Interviewer: What chemical problem does this site pose?

Designer: The target, the tRNA threonylcarbamoyladenosine biosynthesis protein TsaE from Verrucomicrobiota, presents a loop with exposed backbone and nonpolar side chains beside a stretch rich in acidic residues. A binder has to cover the greasy parts while satisfying the polar groups around them. All the structures and binding outcomes here are computed, not measured.

Interviewer: The target sequence is: MLTALELCRPMVSHISHNVEETLKIASTLSAELPPGTIIGLLGDLGAGKTQFARGLAQGITSTSRVHSPTFALVNHYAGGRMPIYHLDLYRLETFDQILSADIEEFFTQRDGLTIVEWYERWQQLAPTRWQPRAILVQLESLNETHRRITIHDSCP

The binder, a 94-residue minibinder, starts as: MSREEELLRRVIILLGLALKILEEAEEVEREDPDYFDDNPFERRAAVQSLNFLIRHIERKLSELDPADVRAIIARRFLEKIQRRLRRFRRRHRR

Structure prediction before any mutation:
Amino acid sequence: MLTALELCRPMVSHISHNVEETLKIASTLSAELPPGTIIGLLGDLGAGKTQFARGLAQGITSTSRVHSPTFALVNHYAGGRMPIYHLDLYRLETFDQILSADIEEFFTQRDGLTIVEWYERWQQLAPTRWQPRAILVQLESLNETHRRITIHDSCP
Amino acid sequence: MSREEELLRRVIILLGLALKILEEAEEVEREDPDYFDDNPFERRAAVQSLNFLIRHIERKLSELDPADVRAIIARRFLEKIQRRLRRFRRRHRR
């Protein structure tokens, strides 16, 4: 049982029927998030992680275009109420690579929103003591247009 | 392991990542010479990711003795990557 000092949001699940609904779920989530929040996006290729990241940026009122090209590693977005650090960890295969590029610094910053695609890599590669408190967003394809989007805190 | 040895180890790791991204971009280009002209966001992402890694390599090398033979070798490797990146950018200008 979690103590009163370890406040966690309850697990919430949504069914999204199209891209616009996915964007709205994400923008609603990010609209009131404090600086220093980490959001981990989990799900297979094509599950909607990049669309969810775009919705998160819209809820921050960022003026930057959000996309996740195959070669992206780290993107910064400005123009909203806080900066957004958008990471894609797919290409990082070892914890030494993460440390060498100072990627872990994006998990300790307190000035903006850190959005991490392929968060499973961080979970697999980083030692337990490095695992931050994060909002985890699991995206599952139900069919060509429908997604199940599950949002919960990573705290115990 | 000494601080200098750790910095050099991380430089080697970053050089490997940068080379991997560059080689993948060059392979895509060989398979489809118009790919990066037709997909400018992919071109920009490749350049941005390589520049991100290059900046981290340069920062770590700046903390090393510039006369250290291992640091000199690493800088030469970095310069080769930078030359290939400049050629890549030139091939895909507007």
């Amino acid at each position: 049982m979690l103590t009163a000092l370890e406040l966690c949001r309850p697990m919430v699940s949504h069914i999204s029927h199209n891209v616009e609904e996915t964007l709205k779920i994400a923008s609603t989530l990010s609209a009131e998030l404090p600086p220093g929040t980490i959001i981990g996006l989990l799900g297979d290729l094509g599950a909607g992680k990049t669309q969810f990241a775009r919705g998160l940026a819209q809820g921050i009122t960022s003026t930057s275009r959000v996309h996740s090209p195959t070669f992206a590693l780290v993107n910064h977005y400005a123009g909203g109420r806080m900066p957004i650090y958008h990471l894609d960890l797919y290409r990082l295969e070892t914890f030494d690579q993460i440390l060498s590029a100072d990627i872990e610094e994006f998990f300790t910053q307190r000035d903006g929103l850190t959005i991490v695609e392929w968060y499973e890599r961080w979970q697999q590669l980083a030692p337990t003591r490095w695992q931050p408190r994060a909002i985890l967003v699991q995206l599952e394809s139900l069919n060509e247009t429908h997604r199940r989007i599950t949002i919960h805190d990573s705290c115990p | 392991m000494s601080r200098e040895e750790e910095l050099l180890r991380r430089v080697i790791i970053l050089l490997g990542l940068a080379l991997k991204i560059l080689e993948e971009a060059e392979e895509v280009e060989r398979e489809d010479p118009d790919y990066f002209d037709d997909n400018p966001f992919e071109r920009r992402a490749a350049v941005q990711s390589l520049n991100f890694l290059i900046r981290h390599i340069e920062r770590k090398l700046s903390e090393l003795d510039p006369a250290d033979v291992r640091a000199i070798i690493a800088r030469r490797f970095l310069e080769k990557i930078q030359r290939r990146l400049r050629r890549f950018r030139r091939r895909h200008r507007r």

How do they meet?

Designer: The binder's first two helices lie across the site, reaching from the target's loop around Phe71 to its acidic Asp96 and Asp102. Each trial makes substitutions in the best binder so far, the parent sequence, and is compared with it.

Interviewer: What's the binding outcome of A25H, S49Y and F52M?

Designer: A large predicted reduction. In the parent sequence, Ala25 touches the target's Phe71, Ser49 hydrogen-bonds to the backbone of Phe71 and Leu73, and Phe52 rests on Leu73, Val74 and Ala101. The variant has no reliable placement. Rings replacing two small residues may crowd the loop.

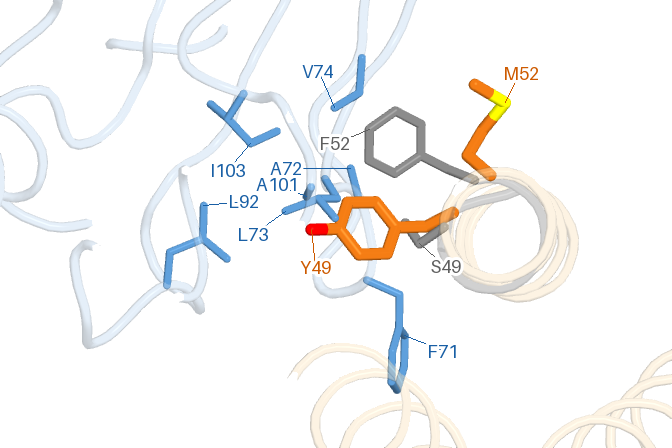
S49Y and F52M laid onto the parent's pose near target Phe71, Leu73 and Ala101, with old side chains gray, new ones orange and target residues blue. These views use one predicted model apiece and draw its polar contacts as dashes; only those that persist from model to model count as bonds in the text.

Interviewer: What are A25Q, F41G and E42L likely to do to binding?

Designer: Likely diminish it greatly. All three positions lose steady contact: 25 with the target's Phe71, 41 with Arg65 and His67, and 42 with Pro69 through Phe71. Leucine cannot make the hydrogen bonds that the binder's Glu42 offers that loop, which is one plausible cause.

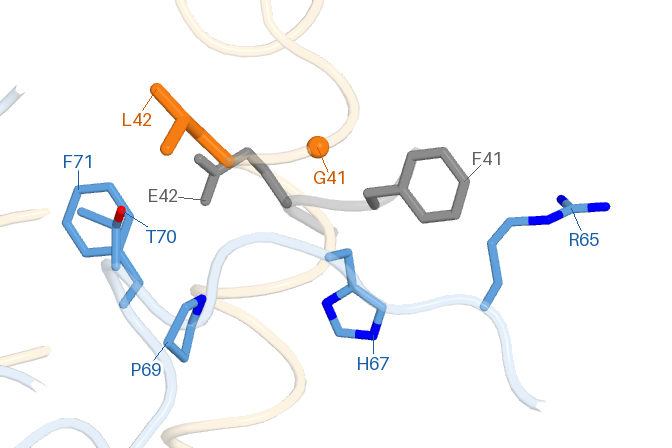
E42L and F41G with target Arg65, His67, Pro69, Thr70 and Phe71.

Interviewer: Evaluate L17M, Q48N and F52Y against the parent sequence.

Designer: The variant probably outperforms it. On the second helix, Tyr52 keeps the phenylalanine's packing and adds a hydrogen bond to the backbone of the target's Ala101. Position 17 trades the target's Leu92 for Gln97, and Asn48 has no steady contact. The new hydrogen bond is an attractive explanation, though untested alone. All three carry forward.

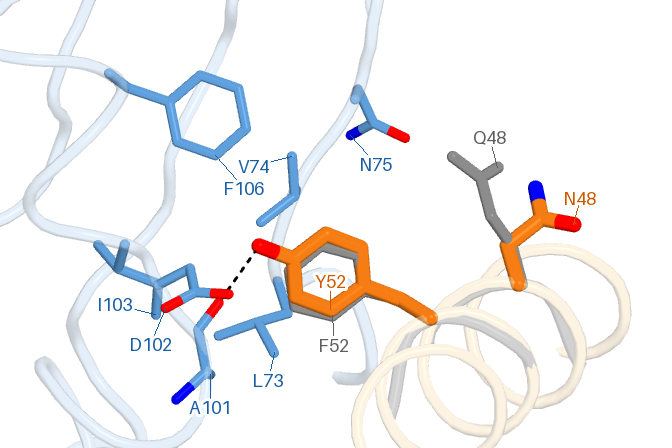
F52Y and Q48N with target Leu73, Val74, Asn75 and Ala101.

Interviewer: Do F41H, A45R and R59E compromise recognition of the target, or not?

Designer: Yes, severely, in the prediction, and no credible complex emerges. The parent's Phe41 touches the target's His67, Ala45 nestles against Pro69, Phe71 and Ala72, and Arg59 pairs with Asp102. Arginine may be too big for position 45, and Glu59 could repel Asp102.

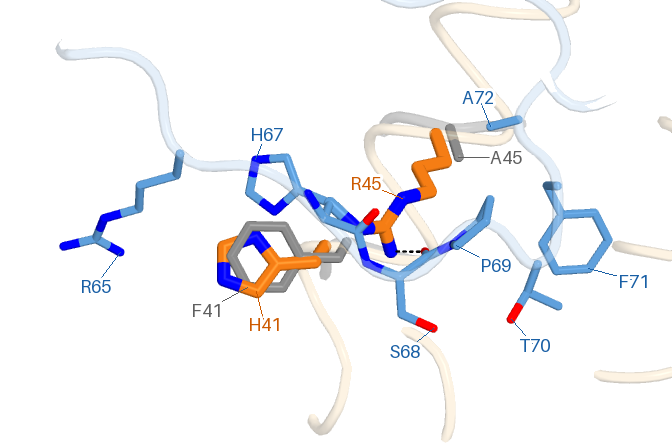
A45R and F41H with target His67, Pro69, Phe71 and Ala72.

Interviewer: How would M17L, S49A and H56K change engagement with the target?

Designer: They leave predicted engagement about unchanged, so the parent sequence stays. Leu17 returns to the target's Leu92, and Ala49 gives up serine's bonds to the loop backbone. Lys56 replaces histidine's hydrogen bonds to Ala101 and Asp102 with a salt bridge to Asp102. Gains and losses may cancel, or each may be small.

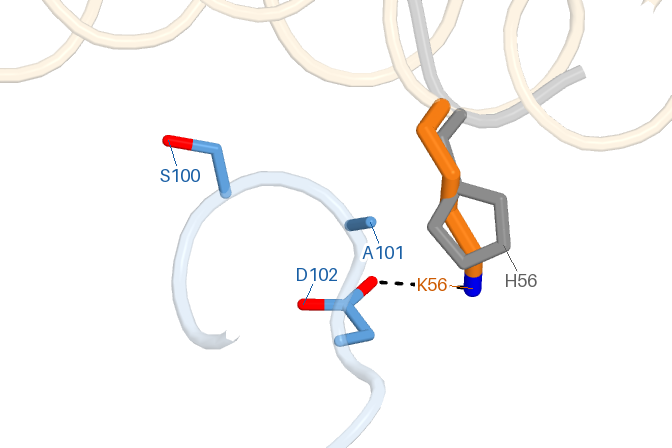
H56K with target Ser100, Ala101 and Asp102.

Interviewer: Hypothetically, would L14F, F36Y and R59I make binding worse or better?

Designer: Much worse, by prediction, with no dependable pose. In the parent, Leu14 lies against the target's Ser100 and Ala101, Phe36 reaches from a binder loop to Phe71, and Arg59 pairs with Asp102. Extra bulk at 14 or 36 could hold the surfaces apart, and isoleucine cannot form the salt bridge.

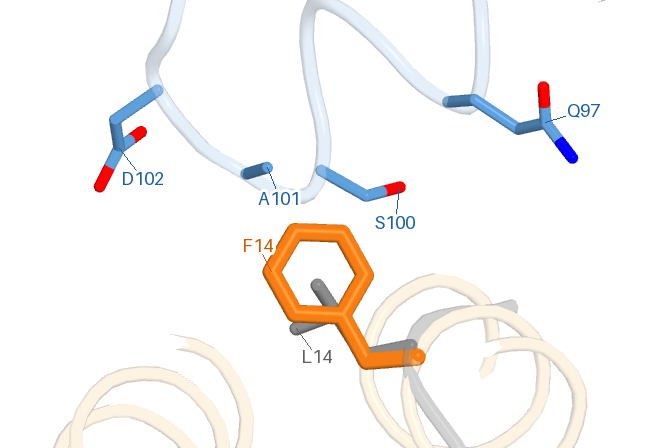
L14F laid onto the parent's pose near target Gln97, Ser100 and Ala101.

Interviewer: What's the binding outcome of L14I, E24K and E42N?

Designer: A large computed reduction. Ile14 keeps the target's Ser100 but loses Ala101. Lys24 sets a positive charge against Arg91, where glutamate formed a salt bridge. Asn42, shorter and neutral, only grazes the loop that Glu42 hydrogen-bonds to. New contacts with Phe71 from the binder's Val28 and Tyr35 apparently don't compensate.

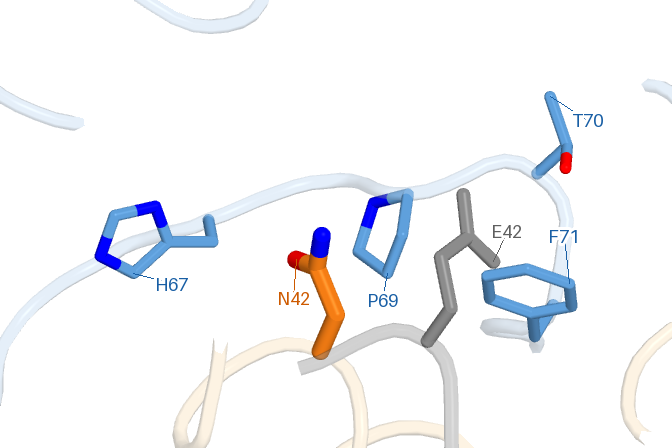
E42N with target His67, Pro69, Thr70 and Phe71.

Interviewer: What are A25M, A45R and L53Q likely to do?

Designer: Likely diminish binding sharply, leaving no trustworthy pose. Both of the parent's alanines touch the target's Phe71, and Leu53 meets Leu73. A45R has now appeared in two heavy losses, which suggests little room there, although its companions could be responsible.

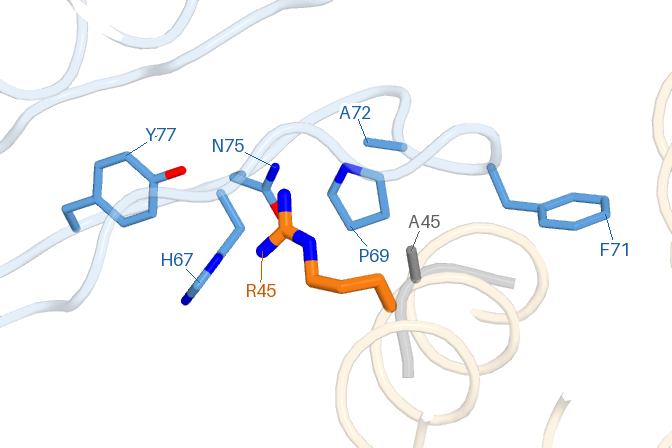
A45R laid onto the parent's pose near target Pro69, Phe71 and Ala72.

Interviewer: How does the binder with R10H, L14E and A46F compare with its parent?

Designer: It probably underperforms by a wide margin, and its placement is uncertain. The parent's Arg10 lies on the target's Leu99 and Ser100, Leu14 on Ser100 and Ala101, and Ala46 on Phe71. Glu14 would bring negative charge to an acidic neighbourhood, while Phe46 may collide with Phe71.

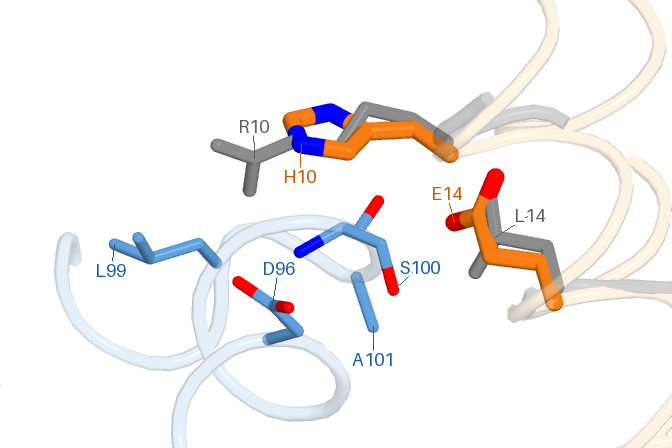
R10H and L14E with target Asp96, Leu99, Ser100 and Ala101.

Interviewer: Is recognition compromised or preserved with K20R, F36N and S49D?

Designer: It is predicted to be badly compromised. Arg20 keeps the salt bridge to the target's Glu93, but Asn36 loses Phe71. Asp49 gains a salt bridge to Arg91 and bonds to the backbone of Ala72 instead of Phe71. The binder's Ala25 and Glu42 also lose loop contacts, so the added charge pair may come with a poorer fit.

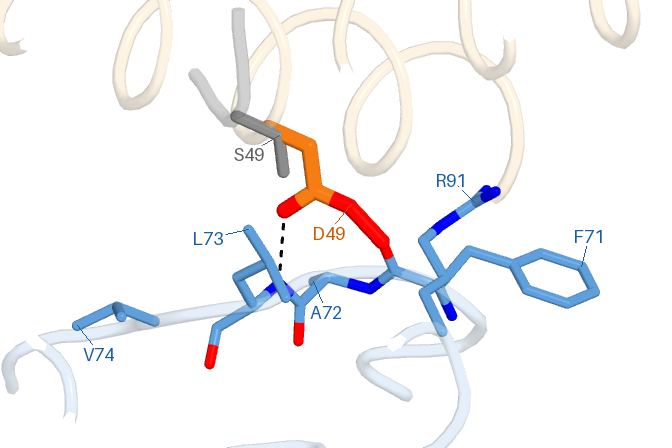
S49D with target Phe71, Ala72, Leu73 and Arg91.

Interviewer: How would I13T, L14V and A46S change engagement?

Designer: They weaken modelled engagement greatly. Thr13 hydrogen-bonds to the target's Asp96 where isoleucine packed, Val14 and Ser46 keep their predecessors' partners, and the binder's Glu42 loses its bond to the Phe71 backbone. These modest changes don't explain so large a drop.

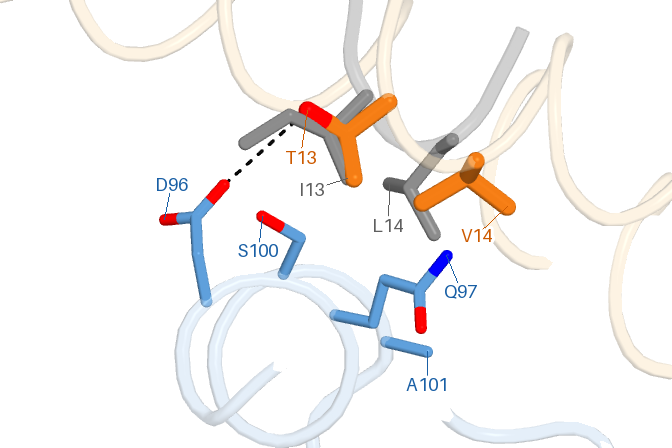
I13T and L14V with target Asp96, Gln97, Ser100 and Ala101.

Interviewer: Would R9Y, I21W and H56K make binding worse or better?

Designer: Better, as predicted, and all three enter the parent sequence. On the first helix, Ile21 touched the target's Phe71, whereas Trp21 covers Phe71, Leu73 and Arg91 and hydrogen-bonds to the Phe71 backbone. Tyr9 swaps a salt bridge with Asp96 for packing and a hydrogen bond. Lys56 pairs with Asp102, while the binder's Arg59 lets go of it. Tryptophan's broad ring and NH donor seem well suited here, but no trial isolates them.

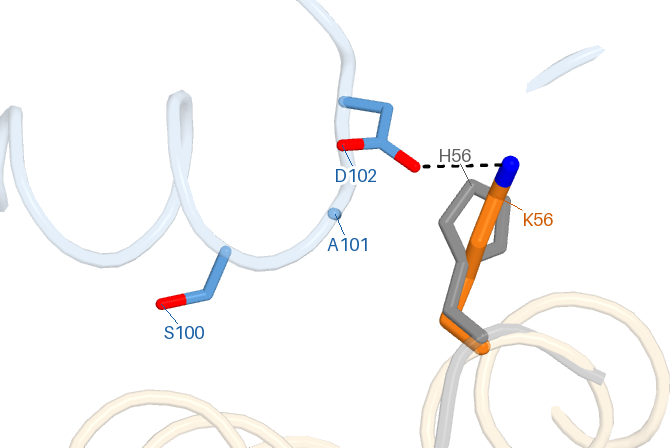
H56K with target Ser100, Ala101 and Asp102.

Interviewer: What's the outcome of I13V, S49T and K80R?

Designer: No meaningful predicted shift, so none is kept. Val13 still meets the target's Gln97 and Ser100. Thr49 preserves serine's backbone bonds and adds packing on Leu73. The binder's position 80, on the third helix, has no steady target contact either way.

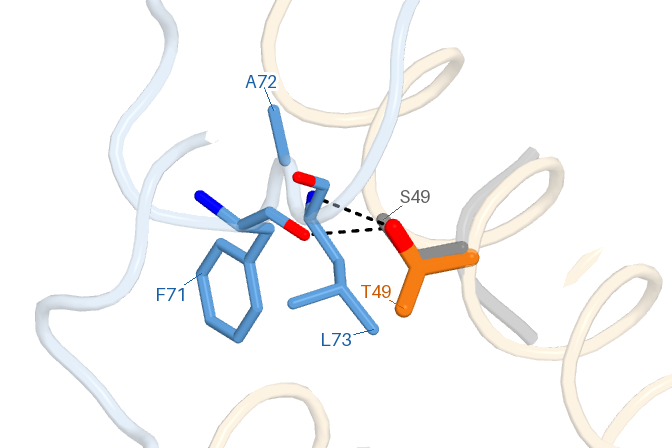
S49T with target Phe71, Ala72 and Leu73.

Interviewer: What are V11I, F41D and S49T likely to do?

Designer: Likely nothing, and the parent sequence stands. Position 11 stays out of contact, and Thr49 behaves as before. Asp41 exchanges packing on the target's Arg65 and His67 for a salt bridge to Arg65, suggesting that this edge accepts either chemistry.

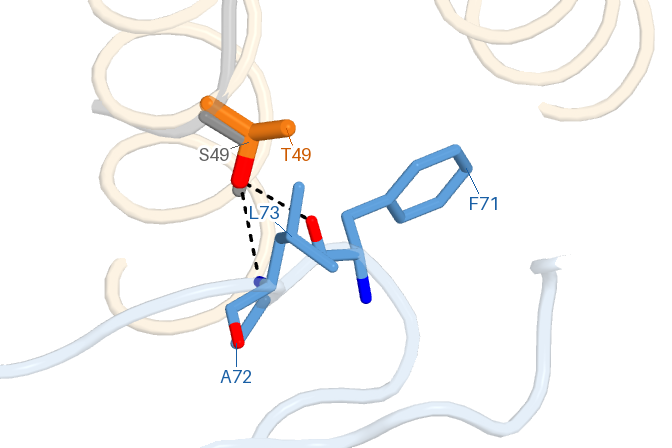
S49T beside the target loop residues Phe71, Ala72 and Leu73.

Interviewer: Evaluate Y9V, L14M and E24D against the parent sequence.

Designer: The variant probably underperforms it. Val9 loses the target's Asp96, while Met14 keeps its partners and Asp24 still pairs with Arg91. The binder's Arg10 and Lys20 lose their salt bridges to Asp96 and Glu93, so a looser hold on those acids may be the cost.

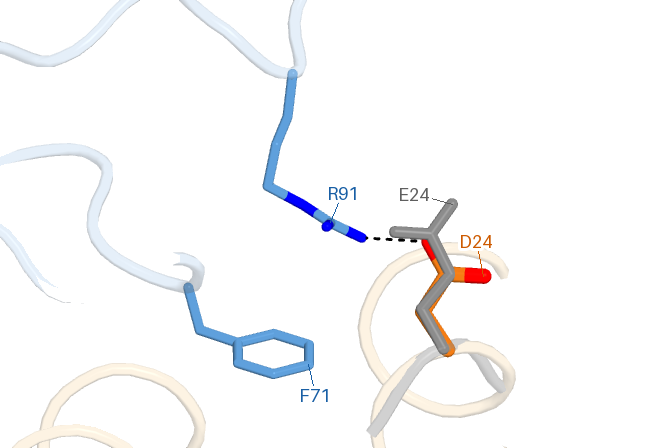
E24D with target Phe71 and Arg91.

Interviewer: Do R10H, S49A and Y52K compromise recognition, or not?

Designer: Yes, heavily, according to the prediction. His10 hydrogen-bonds to the target's Ser100 but loses the Asp96 salt bridge. Ala49 drops its backbone bonds, and Lys52 bonds to the Val74 backbone but abandons tyrosine's packing. The binder's Trp21 and Ala25 also lose Phe71. S49A was tolerated earlier, so I suspect the other two, or the combination.

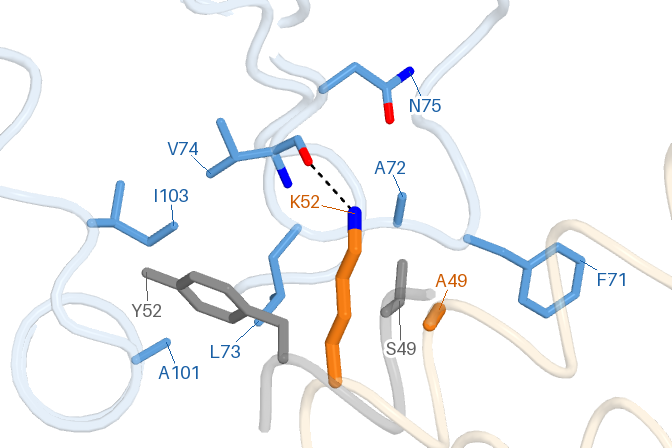
Y52K and S49A with target Phe71, Leu73, Val74 and Ala101.

Interviewer: Which design comes out best overall?

Designer: The one carrying R9Y, L17M, I21W, Q48N, F52Y and H56K. It is predicted to bind far better than the start, with a confidently modelled interface.

Its sequence is: MSREEELLYRVIILLGMALKWLEEAEEVEREDPDYFDDNPFERRAAVNSLNYLIRKIERKLSELDPADVRAIIARRFLEKIQRRLRRFRRRHRR

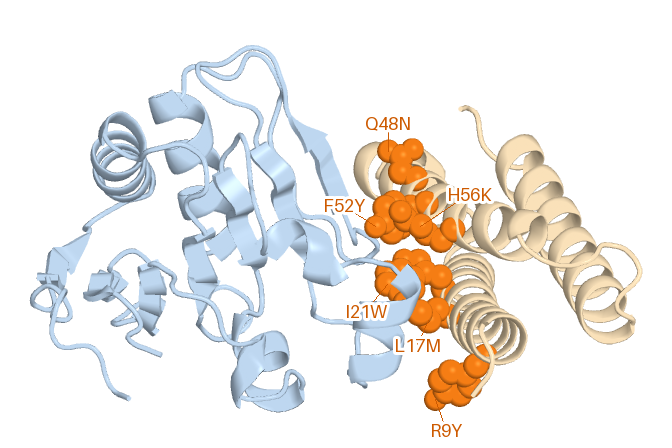
The final complex, with the target pale blue, the binder pale orange and side chains that differ from the start as orange spheres.

Interviewer: What does this target want from a binder?

Designer: The predictions favor enclosing the target's Phe71 with the binder's Trp21 and Phe36 and small alanines at 25, 45 and 46. Glu42 and a serine or threonine at 49 hydrogen-bond to that loop's backbone. Tyrosine at 52 both packs and bonds, with Leu14 covering Ser100 and Ala101.

Around that centre, they favor complementary partners: the binder's Tyr9 and Arg10 for Asp96, Lys20 for Glu93, Glu24 for Arg91, and Lys56 for Asp102. Binder positions 41 and 49 allow some latitude.

The substitutions all came in groups, so individual blame is inferred. Still, the predictions argue against bulk at the alanines, replacing Glu42 or Leu14, losing the ring at 36 or 52, and setting like charges face to face.